The starting design is a 76-residue minibinder whose two helices lie against a largely helical face of a DUF6415 family natural product biosynthesis protein from Streptomyces.

Target: MTVNASLPVDALTMRATTARLLADDAGPFSPSELDTLTLTLKGYLQLLVPEVEQAAAQPPDHDPTMTVPVACAVVAVAEARRKLDIPLRPGASAASAYARRLARSVDWLLTGLESLGGAQP

Starting binder: MSEEEKEEIIEELEEIIEELIEFAEKFKEILKKAKKALKKLSPKELEKFVKHIRFAIEMLKGIISELEDVIEEIEE

The binder's F23, I30, F55 and M59 cover a mostly nonpolar stretch of the target that includes V68, C72, V75 and W108. Further along, its acidic side chains face the target's R82, K83, R100, R101 and R104. All structures and binding effects here are computed estimates, untested by experiment.

## Mutant 1: E45Q+E66D

Problem: Binder E45 grazes target T65, while E66 forms salt bridges with target K83, R101 and R104 near the like-charged E79. What follows from neutralizing one and shortening the other?

Solution: Computed binding goes up, and both mutations are kept. Q45 settles against T65. D66 retains the K83 and R104 bridges and still touches R101, which binder V70 now meets too. Closer packing may explain the gain, though neither mutation is tested alone.

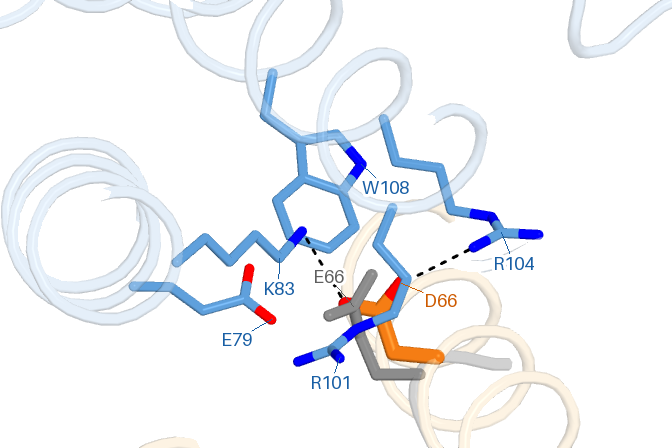
E66D near target E79, K83, R101 and R104, with the old side chain gray, the new one orange and target residues blue. The close-ups each come from a single predicted structure, whose polar contacts are dashed; the text follows the consensus of the predictions, so the two can differ.

## Mutant 2: L41E+F55L

Problem: Binder L41 touches target P64, and F55 lies against target C72, W108 and T111. How do an acid and a smaller hydrophobic residue compare?

Solution: The pair is expected to hurt and is dropped. E41 has no lasting contact and L55 reaches only T111, so lost nonpolar packing is the likely cost.

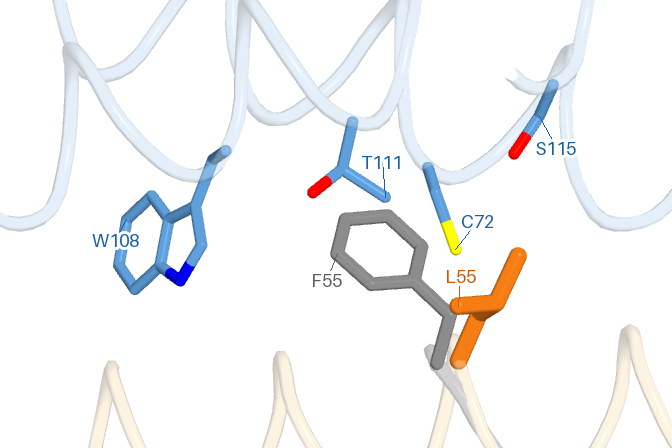
F55L beside target C72, W108 and T111.

## Mutant 3: D69K+E73I

Problem: Binder D69 pairs with target R100 and R104, and E73 with target R89. What happens without these acids?

Solution: By the model, this mutant is less likely to bind, so it is set aside. The binder shifts, K69 sits near the like-charged R100, and I73 touches only target S93. Repulsion and missing salt bridges probably both contribute.

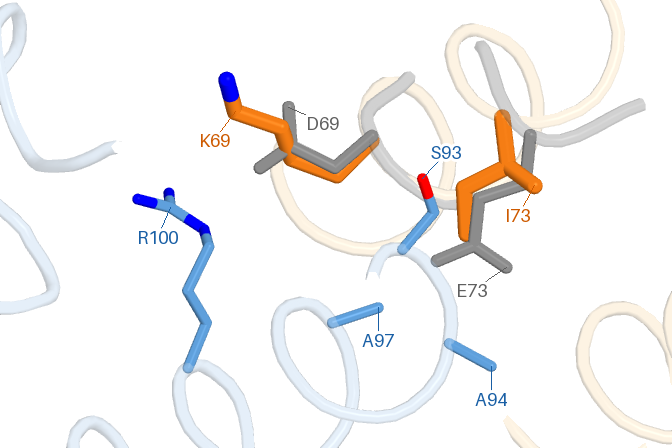
D69K+E73I near target S93, A94, A97 and R100, with the old binder laid onto the new pose.

## Mutant 4: E19T+D69E

Problem: Binder E19 bridges to target R82 but also lies against the acidic E79. D69 pairs with target R100 and R104. What do a neutral residue at 19 and a longer acid at 69 do?

Solution: They are expected to enhance affinity, and both join the best design so far. T19 hydrogen-bonds to R82 without bringing a negative charge to E79. E69 keeps the earlier bridges and adds target R101. Either change could account for the gain.

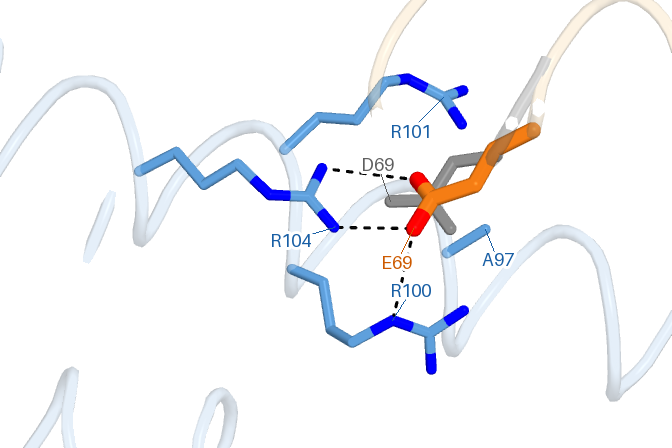
D69E among target A97, R100, R101 and R104.

## Mutant 5: H52F+I53V

Problem: Binder H52 rests on target V68 and P69, and I53 on V68. Does phenylalanine with a smaller neighbor change anything?

Solution: Computed binding is essentially level, and neither mutation is adopted. V53 still meets V68, and F52 extends to target T65, M66 and S115. Losses elsewhere, including binder F23's contact with target C72, may offset that.

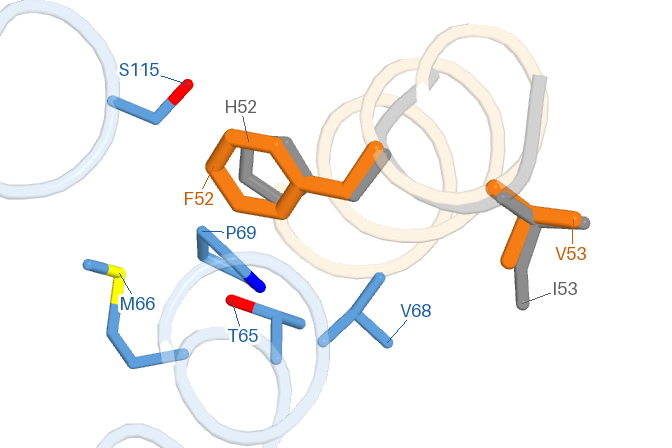
H52F+I53V beside target T65, M66, V68, P69 and S115.

## Mutant 6: F27Y+D66N

Problem: Binder F27 touches target V68, while D66 bridges to target K83 and R104 near E79. What comes of adding a hydroxyl and removing a charge?

Solution: Computed binding goes down, and the pair is discarded. Y27 loses its footing on the target. N66 escapes repulsion from E79 but trades its salt bridges for a hydrogen bond to R104, plausibly a poor exchange among basic residues.

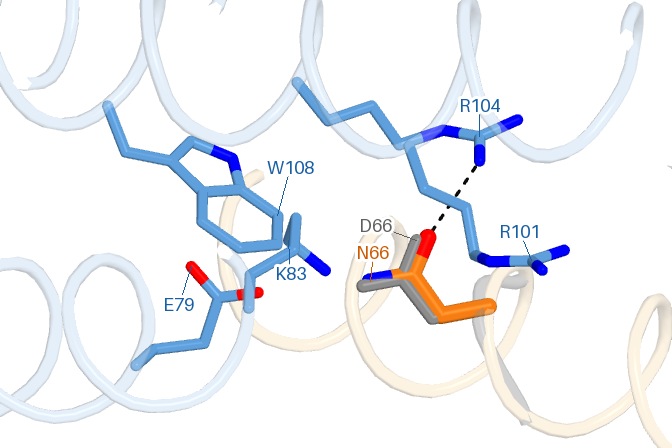
D66N near target E79, K83, R101 and R104.

## Mutant 7: F23Y+E69R

Problem: Binder F23 contacts target C72 and V75, and E69 pairs with target R100, R101 and R104. How do tyrosine and a reversed charge fare?

Solution: This mutant is far less likely to bind, by the model, and is dropped. Y23 retains only V75, while R69 loses the bridges and faces R100. As with the earlier lysine, a positive charge at 69 seems mismatched to these arginines.

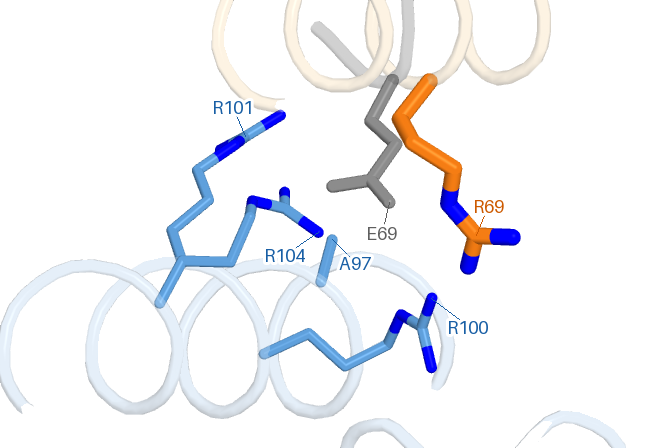
E69R facing target R100, R101 and R104.

## Mutant 8: E5R+T19W

Problem: Binder E5 touches target P90. T19 lies against target E79 and hydrogen-bonds to R82. What do larger side chains bring?

Solution: They are expected to reduce affinity and are not kept. R5 hydrogen-bonds to the P90 backbone, and W19 spreads over target V75, E79 and W108. However, the R82 hydrogen bond disappears and binder E12 leaves target I86, suggesting that the bulk unsettles nearby contacts.

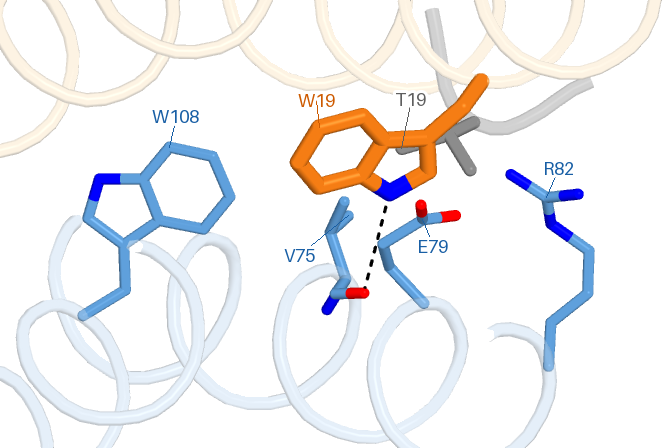
T19W among target V75, E79, R82 and W108.

## Mutant 9: F49L+V70E

Problem: Binder F49 touches target V68, and V70 touches target R101. What is the effect of trimming the first and making the second acidic?

Solution: Computed binding falls, so the best design so far stands. E70 gains bridges to target R82 and R101 but approaches E79, and L49 only skims target T65 and V68. Repulsion and thinner packing may outweigh the new bridges.

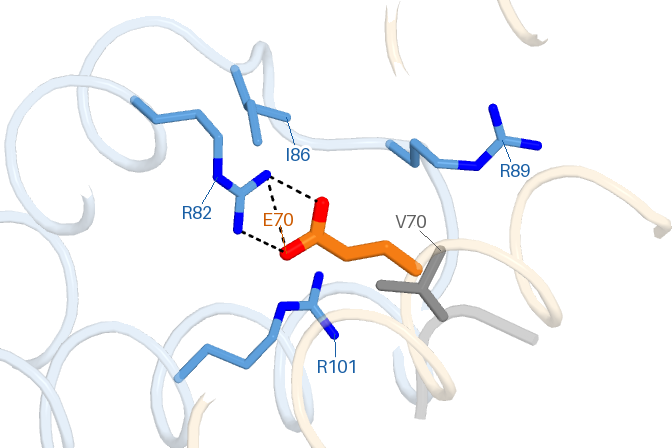
V70E near target R82, I86, R89 and R101.

## Mutant 10: E12A+D66E

Problem: Binder E12 touches target I86 and bridges to R89 and R101, while D66 pairs with target K83 and R104. What happens with alanine at 12 and the original glutamate at 66?

Solution: The pair is expected to hurt badly and is discarded. A12 makes no stable contact, and E66 misses R104. Losing E12's interactions probably matters, but the reversal at 66 may share the blame.

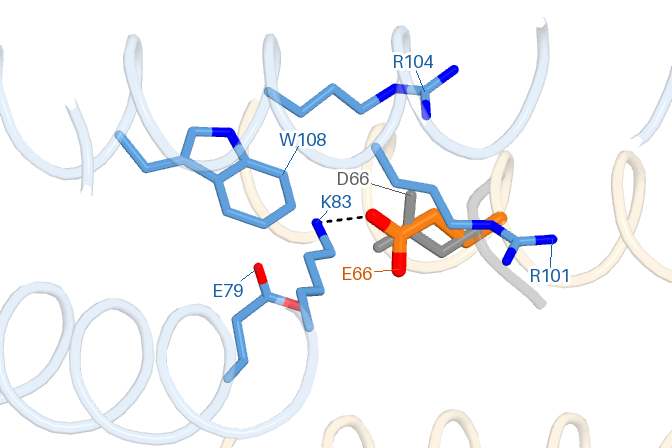
D66E near target E79, K83, R101 and R104.

## Mutant 11: K26E+A34K

Problem: Binder K26 lies along target A71, V74 and V75, while A34 has no regular partner. What do an acid at 26 and a lysine at 34 do?

Solution: The model makes this mutant more likely to bind, and both mutations carry forward. E26 keeps A71 and V74, and K34 reaches target T67. That added reach may help, but the contacts give no clear role to either charge.

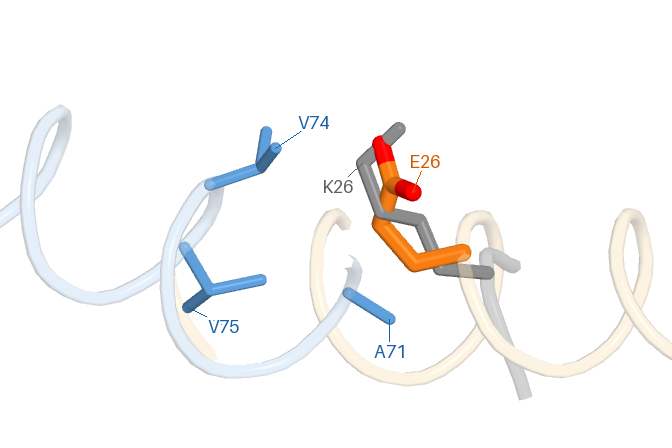
K26E beside target A71, V74 and V75.

## Mutant 12: E8G+H52D

Problem: Binder E8 touches target P87, and H52 rests on target V68 and P69. How do glycine and aspartate compare?

Solution: Computed binding declines, and both are left behind. D52 keeps those neighbors and hydrogen-bonds to target S115, but G8 only brushes target R89. Glycine may loosen the helix, and a charge may sit poorly against valine and proline.

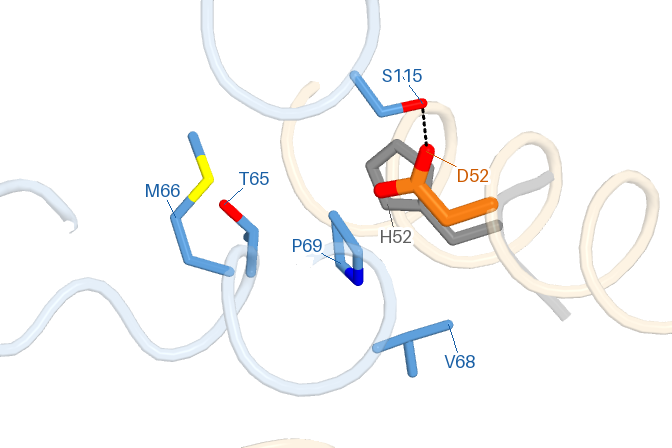
H52D near target V68, P69 and S115.

## Mutant 13: E5V+L41F

Problem: Binder E5 touches target P90, and L41, in the connecting loop, meets target P64 and T65. What do valine and phenylalanine change?

Solution: They are expected to make little difference and are not adopted. V5 grazes target R89 and P90, while F41 has the same partners as leucine. These outlying positions seem to allow some variation.

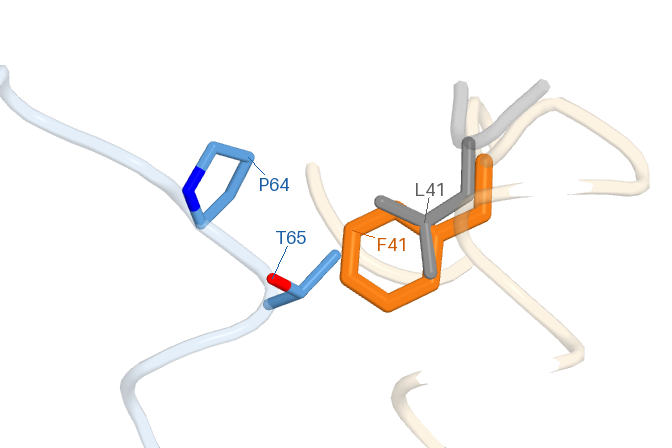
L41F beside target P64 and T65.

## Mutant 14: I9L+F49Y

Problem: Binder I9 touches target R89, and F49 lies against target T65 and V68. What follows from swapping each for a close relative?

Solution: The swaps are expected to reduce affinity and are dropped. Both residues keep their partners, so their own contacts do not explain the result. Elsewhere, binder E69 loses its bridge to target R101.

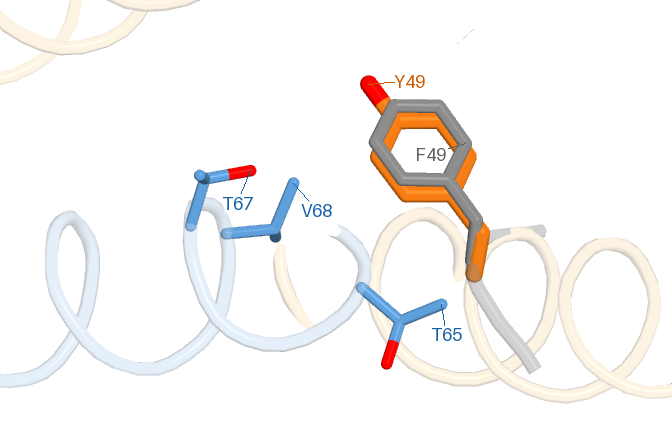
F49Y near target T65, T67 and V68.

## Mutant 15: F23I+Q45R

Problem: Binder F23 contacts target V75, and Q45 contacts target T65. How does the interface respond to isoleucine and arginine?

Solution: Computed binding goes down, leaving the best design so far unchanged. R45 bridges to target D63, but I23 hardly reaches V75. The binder also shifts and its E12 loses target I86 and R89, which may cost more than the new bridge earns.

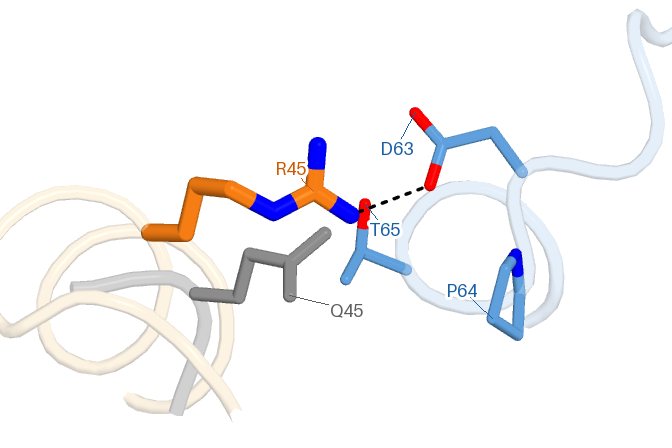
Q45R near target D63, P64 and T65.

## Mutant 16: M59W+E73W

Problem: Binder M59 nestles among target C72, V75, A76 and W108. E73 bridges to target R89 and R101 and touches A94. What does tryptophan do at both sites?

Solution: Computed binding drops sharply, and the mutant is set aside. W59 gains no partners, W73 keeps only A94, and binder I63 loses W108. Crowding at 59 and lost charge pairing at 73 are both plausible causes.

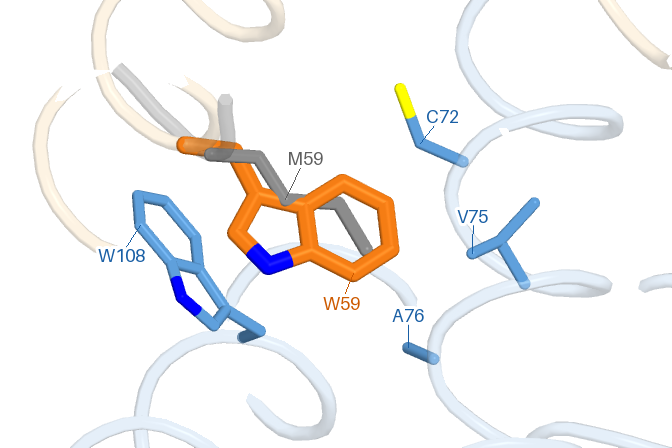
M59W among target C72, V75, A76 and W108.

## Mutant 17: S65W+E73A

Problem: Binder S65 skims target R104, while E73 pairs with target R89 and R101. What comes of enlarging one and shrinking the other?

Solution: By the model, binding is less likely, and neither is kept. W65 lies against R104, but A73 forms no bridges. Every mutant lacking E73 fares worse, which suggests the acid matters, though it never changes alone.

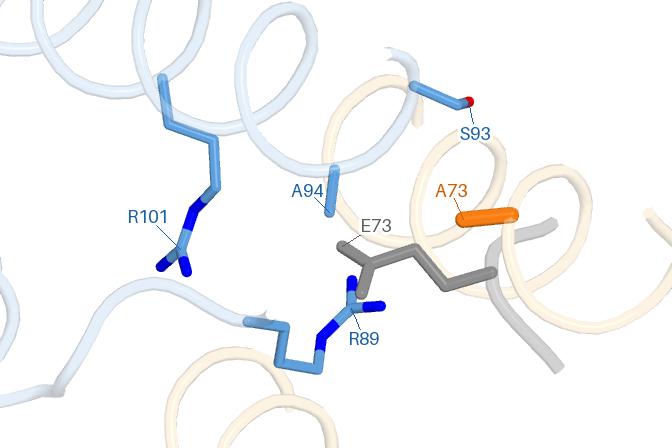
E73A near target R89, S93, A94 and R101.

## What this target wants

The best design overall is mutant 11, carrying E19T+K26E+A34K+E45Q+E66D+D69E. It is far more likely to bind than the start, by the model, and its predicted interface is confident.

Final binder: MSEEEKEEIIEELEEIIETLIEFAEEFKEILKKKKKALKKLSPKQLEKFVKHIRFAIEMLKGIISDLEEVIEEIEE

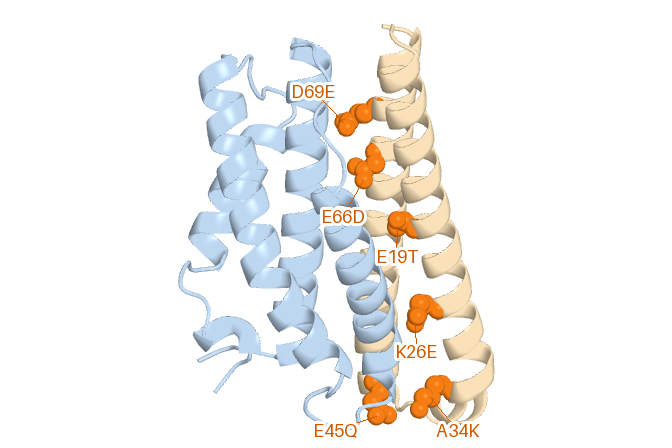
The final complex, with the target pale blue, the binder pale orange and side chains that differ from the start as orange spheres.

The predictions favor a binder that matches both regions of this face, although paired mutations leave individual contributions uncertain. Against the target's R89, K83, R100, R101 and R104, they favor acids: glutamate at binder positions 12, 69 and 73, and aspartate at 66. Beside target E79 and R82, a small neutral hydrogen-bonding residue such as T19 appears to fit.

Across the target's V68, C72, V75 and W108, they favor keeping phenylalanine at binder positions 23, 27, 49 and 55, and a flexible methionine at 59. Binder Q45 and K34 add contact with target T65 and T67.

The models argue against a positive charge at binder position 69, removing the acids at 12, 66 or 73, tryptophan at 19 or 59, and shrinking or hydroxylating those phenylalanines. A new salt bridge does not guarantee better predicted binding when existing contacts are lost along the way.